# Side-chain swaps in a minibinder for aminoglycoside 2'-N-acetyltransferase

The target is aminoglycoside 2'-N-acetyltransferase from Mycolicibacterium.

Target sequence: MWESGAARHSRLGGGDVHSHNMMDVTIAQPGELNRDVLDCAETLVRSAFGHSFRTHDWLHGVDGVHVLVTENGQLLAHASVVARSLCHDGEVFTAGYVGGVAVRNDQQGRGLGRVVMDHAEAIIQAQHQLGALNAVDTAAPFYAARGWLPWRGHTQADTPDGVVDTYDPDDQIFVLPAGVSVDRLSDSTPLICDWRVGDLW

Starting binder sequence: MRRWLSLTGEQYRRIMRSYGIIDLDDDDEDAEYEIERDEEAYEEAASILAASDDDEAARAIAKLLLNGPGSYRIRRVA

Predicted structure:
Amino acid sequence: MWESGAARHSRLGGGDVHSHNMMDVTIAQPGELNRDVLDCAETLVRSAFGHSFRTHDWLHGVDGVHVLVTENGQLLAHASVVARSLCHDGEVFTAGYVGGVAVRNDQQGRGLGRVVMDHAEAIIQAQHQLGALNAVDTAAPFYAARGWLPWRGHTQADTPDGVVDTYDPDDQIFVLPAGVSVDRLSDSTPLICDWRVGDLW
Amino acid sequence: MRRWLSLTGEQYRRIMRSYGIIDLDDDDEDAEYEIERDEEAYEEAASILAASDDDEAARAIAKLLLNGPGSYRIRRVA
């Protein structure tokens, strides 16, 4: 559960120490995380998603920018932003595709999902023309509340065998305009993703 | 070589807002932060920070620290 009904703060009481927690946010560019950190991030994400998370789901994000929240040497939250190309109305956009958004199960209610998404969205704004993600149903309100727009139009993928319609009743595609105006995105025209192995969205 | 650039809460908020992180819910106005970068980015950002504290400086520092090549870390130290 990404958001529980209870908010907990781990901050120490009083003013006995100016630095109460060794909480860090790390933004790692593609290829800059060592194997041990990547393994920890994969473990966190697999634990948060459970049995539905597959190896290529993790591999999709490995070469992206990683947002990591650590506290006292422990990884608490993760998100990745992967560069993709999305085509819409004959125009190709550079896109930051968000994946692997996870908060460690015992750390829910601390706002860590907000922290990783704040940084993921800033990465999108800085490096891409739009953001995109596929939300599970329970997380869709979280993204909507952040201002991500549900994509209600058709989706397609540009595969080695040509452009194909994509439809999965479990998919909830969201977009975030960044370097482009939202009025350039019409749900009457398909949003077409580039090819990758495994789930296309 | 990695270096930590020390920032007051006001410096940090100005830099982060110029980068696009606007909702910096900070209940403690005495908060202080550090951003870790490679030495080259650190030296350039520190030079700008020492010379100016306006919005243009914050934008330049954000570009160097948060949008430049290389990884970074952010931590609250107070």

Every structure and outcome here is a model's prediction, and none is a laboratory measurement.

## Trial 1. What does Ile22Ser do in a binder loop?

Prediction: With Ile22Ser, the binder is predicted to bind better than the starting design.

Ile22 has no lasting contact with the target, whereas Ser22 hydrogen-bonds through its backbone to Asp118 on a target helix. The smaller side chain may let the loop settle closer to that helix. The swap is carried forward into the parent sequence, the best design so far.

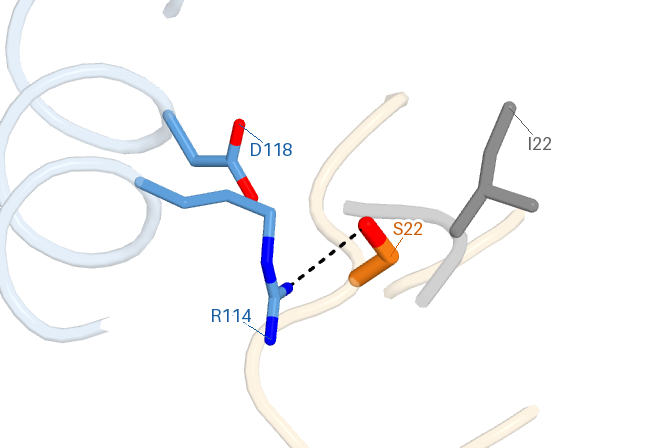
Ile22Ser near target Arg114 and Asp118, with the old binder laid onto the new pose, the old side chain gray, the new one orange and target residues blue. Throughout, dashed lines are the polar contacts of just the one model drawn; the description keeps to bonds found in a majority of the models.

## Trial 2. How does Tyr72Met affect the binder's third strand?

Prediction: Tyr72Met probably weakens the modelled interaction.

Both residues pair backbone to backbone with target Ile27 and rest against it. Tyrosine also hydrogen-bonds to target His119, which methionine does not. Losing that polar link could explain the likely decline, and Tyr72 stays.

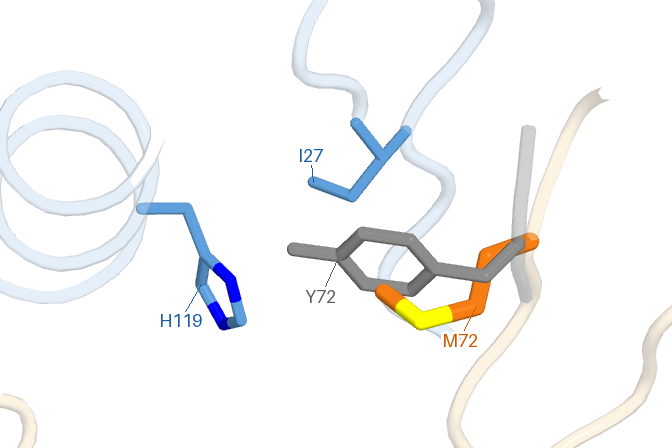
Tyr72Met with target Ile27 and His119.

## Trial 3. What follows from Ile21Val?

Prediction: Ile21Val makes the binder less likely to bind, by the model.

From its binder loop, Ile21 lies against Asp118, His119 and Ala122 on the target helix. Valine, one carbon smaller, still meets Asp118 and Ala122 but no longer His119. This patch seems to need isoleucine's reach, so the parent sequence keeps it.

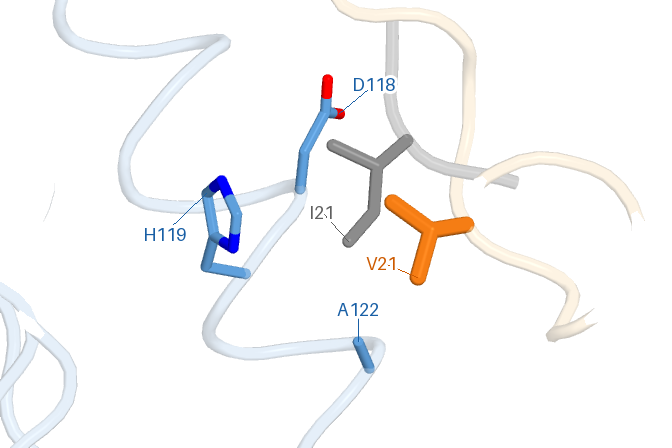
Ile21Val beside target Asp118, His119 and Ala122.

## Trial 4. How does the binder respond to Gly70Arg?

Prediction: The Gly70Arg variant is predicted to bind worse.

Gly70, in the loop before the binder's third strand, makes a backbone hydrogen bond to target Gln29. Arginine only grazes Gln29, the binder shifts, and its Arg76 loses contact with target His20. Glycine allows backbone angles that other residues resist, which may be what this loop needs. The swap is dropped.

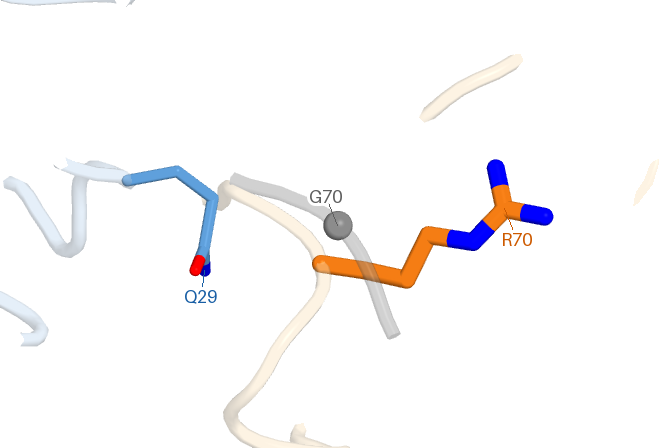
Gly70Arg and target Gln29.

## Trial 5. What happens with Leu66Ala in the binder's third helix?

Prediction: Leu66Ala leaves the modelled interaction far weaker.

Leu66 makes no consistent target contact in the parent sequence, yet with alanine the model cannot place the binder reliably. Direct contacts do not explain this. The leucine may support the binder's own fold or the neighboring loop, and it is retained.

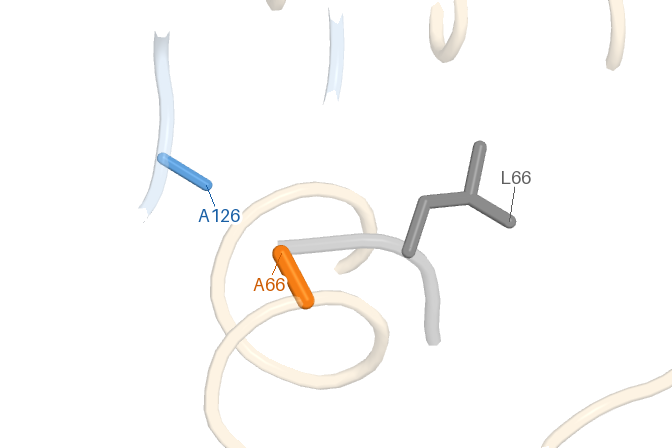
Leu66Ala near target Ala126.

## Trial 6. What is the effect of Arg76Leu?

Prediction: Arg76Leu is predicted to bind about as well as the parent sequence.

Arg76, on the binder's third strand, rests on target His20. Leucine instead pairs its backbone with target Met23, and the pose moves. Binder Asp23 gains a backbone hydrogen bond to target Arg114, binder Arg73 hydrogen-bonds to target Thr26, and binder Arg75 meets target Met22. Meanwhile, binder Asn67 leaves target Ala126. The changes appear to balance, and the swap is not kept.

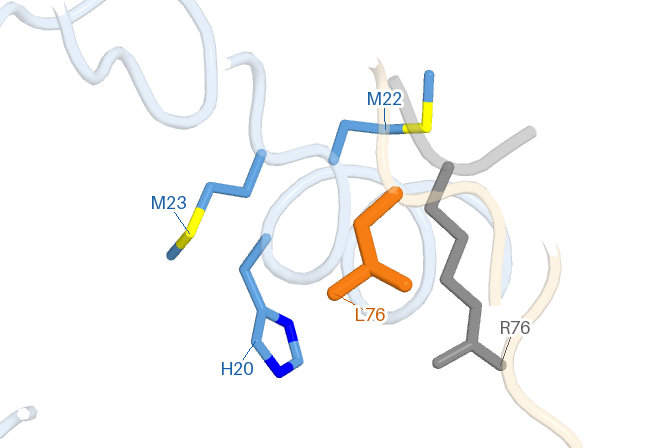
Arg76Leu with target His20, Met22 and Met23.

## Trial 7. What does Ser71Thr change?

Prediction: By the model, Ser71Thr is much less likely to bind.

Ser71, just before the binder's third strand, hydrogen-bonds to target Glu32 and to the backbone of target Gln29. Threonine keeps the Glu32 bond and presses against target Ala28, but loses the Gln29 bond. Its extra methyl group may crowd a site where the hydroxyl needs precise placement. Ser71 remains.

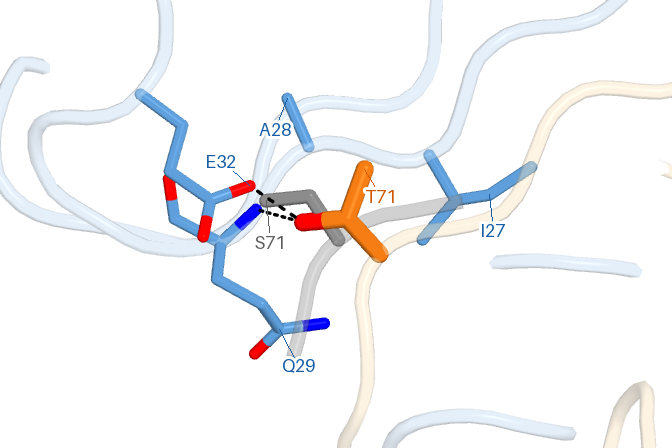
Ser71Thr among target Ile27, Ala28, Gln29 and Glu32.

## Trial 8. How does Ile74Val fare?

Prediction: The modelled interaction gets weaker with Ile74Val.

Either residue pairs the backbone of the binder's third strand with target Val25. With valine the binder repositions, and its Arg75 gains contact with target Met22. No lost contact accounts for the decline, though isoleucine's extra bulk may help seat the strand. The parent sequence is unchanged.

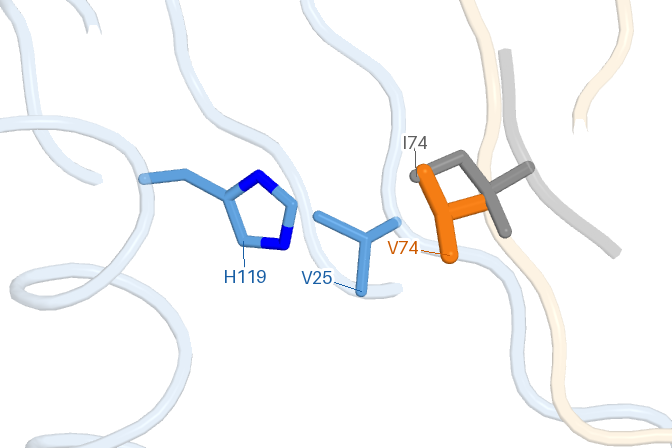
Ile74Val near target Val25 and His119.

## Trial 9. What comes of Val77Leu near the binder's C-terminus?

Prediction: Val77Leu leaves the modelled interaction essentially unchanged.

Val77 has no regular partner on the target, and leucine only brushes target Met22. Elsewhere, binder Leu24 meets target Val25, binder Arg73 hydrogen-bonds to target Thr26, and binder Arg75 rests on target Met22, while binder Arg76 leaves target His20. This end of the strand seems to tolerate either hydrophobic residue. Val77 is kept.

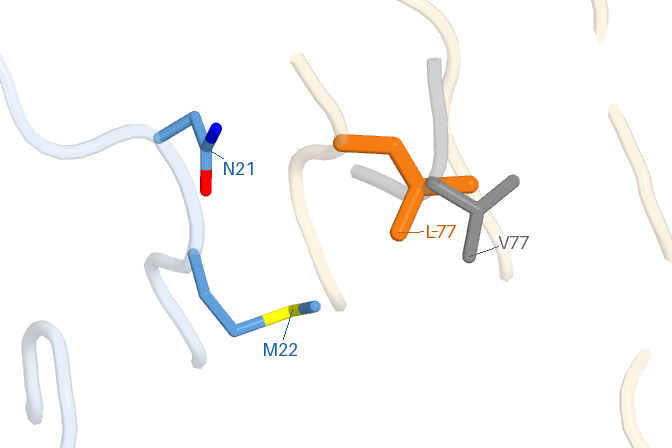
Val77Leu beside target Asn21 and Met22.

## Trial 10. What does Arg73Tyr do in the middle of the binder's third strand?

Prediction: Arg73Tyr is predicted to bind far worse.

Arg73 forms a salt bridge with target Asp24 and lies against target Thr26. With tyrosine, no dependable binding arrangement emerges. A rigid, neutral ring cannot supply the charge pairing and may fit poorly across the target strand. The swap is discarded.

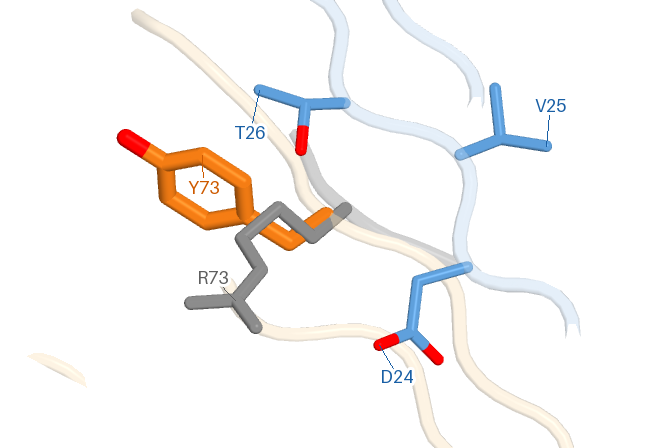
Arg73Tyr with target Asp24, Val25 and Thr26.

## Trial 11. How does Arg75Ala affect the same strand?

Prediction: With Arg75Ala, the binder is far less likely to bind, by the model.

Binder Arg75 rests against target Asp24, while alanine makes only glancing contact with target Met23 and Asp24. The pose changes, and binder Arg76 comes away from target His20. Both length and positive charge are removed beside an acidic residue, and either could matter. Arg75 stays.

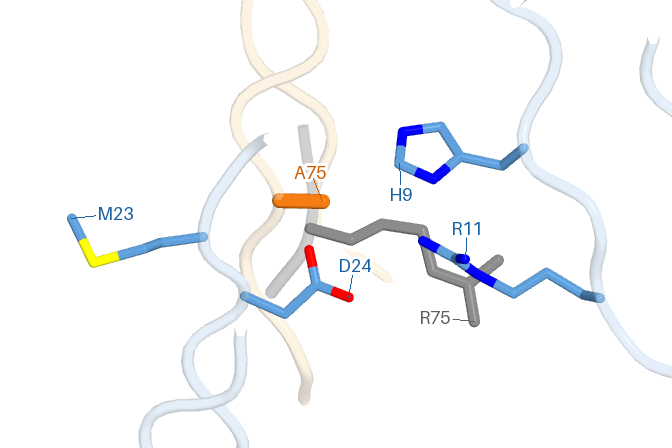
Arg75Ala with target His9, Arg11, Met23 and Asp24.

## Trial 12. What happens with Arg75Glu?

Prediction: The modelled interaction becomes much weaker with Arg75Glu.

Glutamate restores some of the length that alanine lacks, but puts a negative charge where arginine meets target Asp24. The model finds no convincing placement for the binder. Repulsion plausibly adds to the cost of losing arginine, and the swap is not adopted.

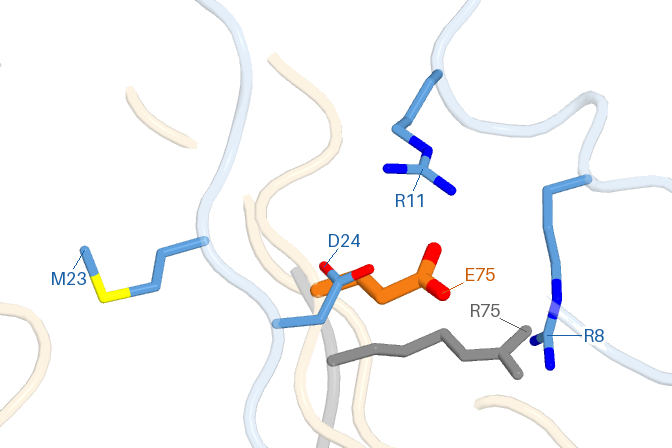
Arg75Glu with target Arg8, Arg11, Met23 and Asp24.

## Trial 13. How does the binder fare with Arg73Glu?

Prediction: Arg73Glu makes binding much less likely, by the model.

The binder's salt-bridge partner for target Asp24 becomes an acid itself, and the complex has no well-defined pose. Like charges probably repel, although the tyrosine result suggests that losing arginine is costly even without repulsion. Arg73 is retained.

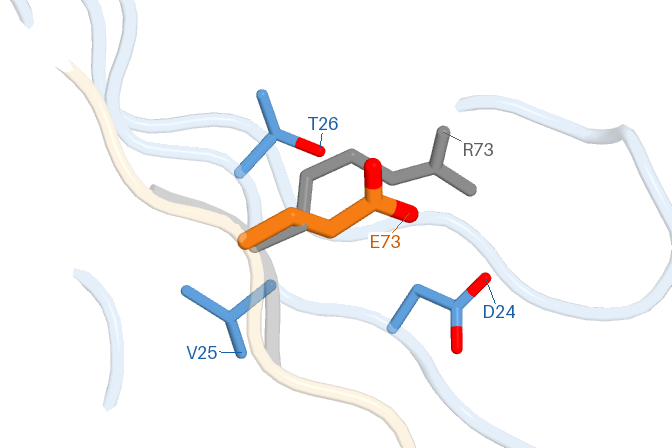
Arg73Glu beside target Asp24, Val25 and Thr26.

## Trial 14. What is the effect of Arg73Asn?

Prediction: The binder is predicted to bind worse with Arg73Asn.

Asparagine gives up the salt bridge to target Asp24, but stays against target Thr26 and hydrogen-bonds to it. That bond may partly compensate, which would explain a smaller loss than with tyrosine or glutamate. The parent sequence still holds arginine.

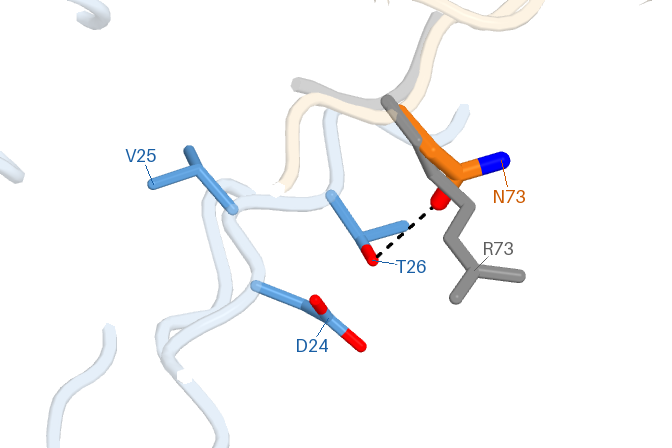
Arg73Asn near target Asp24, Val25 and Thr26.

## Trial 15. What follows from Arg75Phe?

Prediction: Arg75Phe greatly weakens the modelled interaction.

Phenylalanine brings a large nonpolar ring to the spot where arginine lies on target Asp24, and the binder's position becomes uncertain. Together with alanine and glutamate, this suggests that size alone is insufficient and that the site prefers a flexible, positive side chain. The swap is set aside.

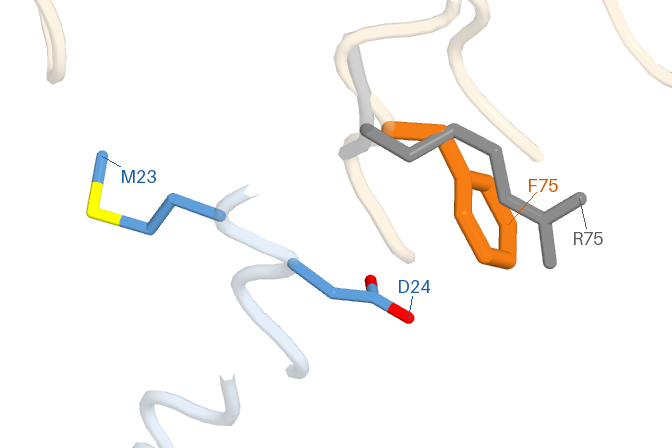
Arg75Phe with target Met23 and Asp24, the variant laid onto the earlier design's pose.

## Trial 16. What does Arg73Met change?

Prediction: By the model, Arg73Met is far less likely to bind.

Methionine is long and flexible like arginine, but uncharged. It touches target Asp24 without a salt bridge, the contact with target Thr26 disappears, and the binder shifts. Reach without a suitable polar tip seems inadequate here, so Arg73 remains.

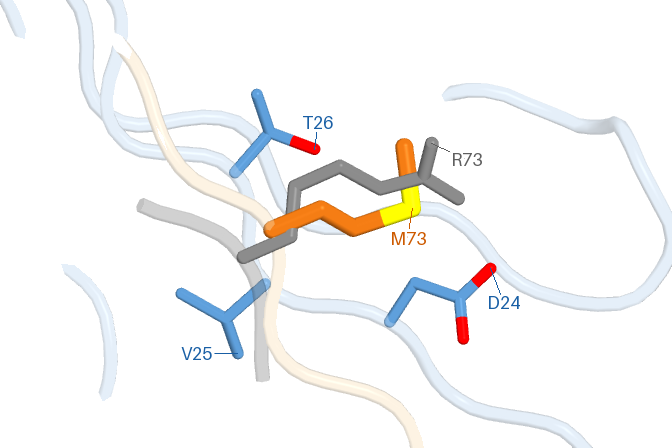
Arg73Met alongside target Asp24, Val25 and Thr26.

## Trial 17. How does Pro69Lys affect the loop before the binder's third strand?

Prediction: Pro69Lys is predicted to bind far better.

Neither proline nor lysine holds a contact with the target, so the effect appears indirect. The binder moves, its Tyr19 now rests on and hydrogen-bonds to target His119, and its Leu66 settles against target Ala122. Binder Asn67 loses contact with target Ala126.

Proline restricts the backbone, and replacing it may free the loop so that the binder's helices sit better against the target helix. Whether lysine's charge also helps is untested. The swap joins Ile22Ser in the parent sequence.

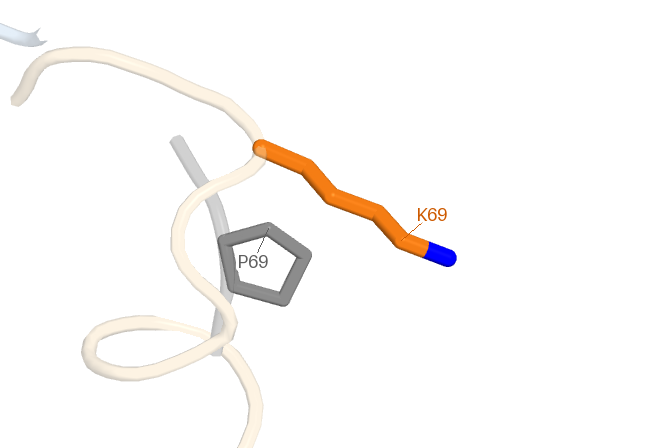
Pro69Lys, with no target residue close enough to be drawn.

## Trial 18. What comes of Arg76Val?

Prediction: Against the updated parent sequence, Arg76Val makes the modelled interaction far weaker.

Binder Arg76 now only skims target His20, Asn21 and Met23. Valine pairs its backbone with Met23, and the pose shifts. Binder Gly68 gains backbone hydrogen bonds to target Gln29 and Gln127, and binder Tyr72 hydrogen-bonds to target His119. However, binder Tyr19 loses its hold on His119, and binder Leu66 leaves target Ala122.

Leucine makes the same Met23 pairing without a penalty in the earlier parent sequence, so that bond alone is unlikely to be the problem. The cost more plausibly comes from undoing the helix contacts gained with Pro69Lys. Arg76 stays.

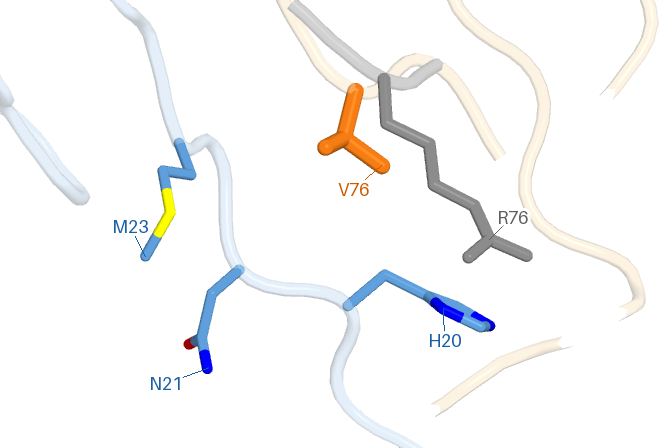
Arg76Val with target His20, Asn21 and Met23.

## The best design overall

The best design carries Ile22Ser and Pro69Lys. It is predicted to bind far better than the starting binder, and the model is confident in its interface.

Final binder sequence: MRRWLSLTGEQYRRIMRSYGISDLDDDDEDAEYEIERDEEAYEEAASILAASDDDEAARAIAKLLLNGKGSYRIRRVA

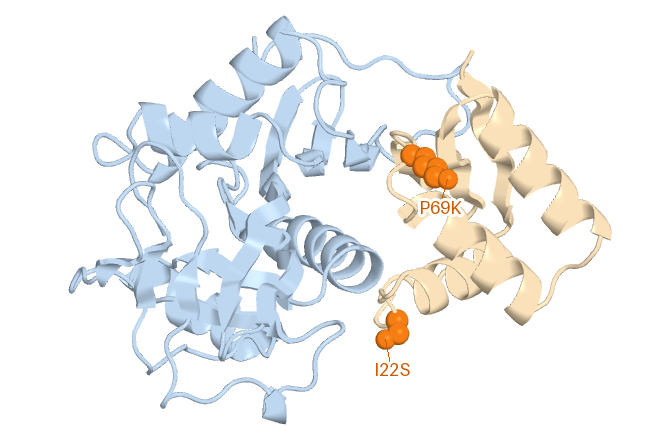
The whole final complex, with the target pale blue, the binder pale orange and the side chains that differ from the start as orange spheres.

## What this target wants from a binder

The predictions favor a binder strand paired with the target's strand, with binder Tyr72 opposite target Ile27 and binder Ile74 opposite target Val25. Isoleucine is preferred to valine at 74, and tyrosine probably to methionine at 72.

They also favor long, positive side chains at binder positions 73 and 75, around target Asp24. In the best design, Arg73 touches Asp24 and hydrogen-bonds to target Thr26, while Arg75 makes the salt bridge to Asp24 and lies against target Met22. Every acidic, aromatic or other neutral replacement tried at these positions is predicted to bind worse.

In the preceding loop, the model prefers small residues: binder Gly70 for its backbone bond to target Gln29, and binder Ser71 for its bonds to Gln29 and Glu32. Lysine is strongly preferred to proline at binder position 69.

Against the target helix, the favored side chains are bulky and largely hydrophobic. Binder Tyr19 covers target His119 and Ala122 and hydrogen-bonds to His119, while binder Ile21 meets Asp118 and His119. Binder Leu66 spans target Ala122, Ile123 and Ala126, with a backbone bond to Gln127. Serine is favored over isoleucine at binder position 22, although its bond to Asp118 does not persist in the best design.

The predictions argue against trimming binder Ile21 or Leu66, enlarging Gly70 or Ser71, or accepting extra backbone bonds at the expense of packing on the target helix.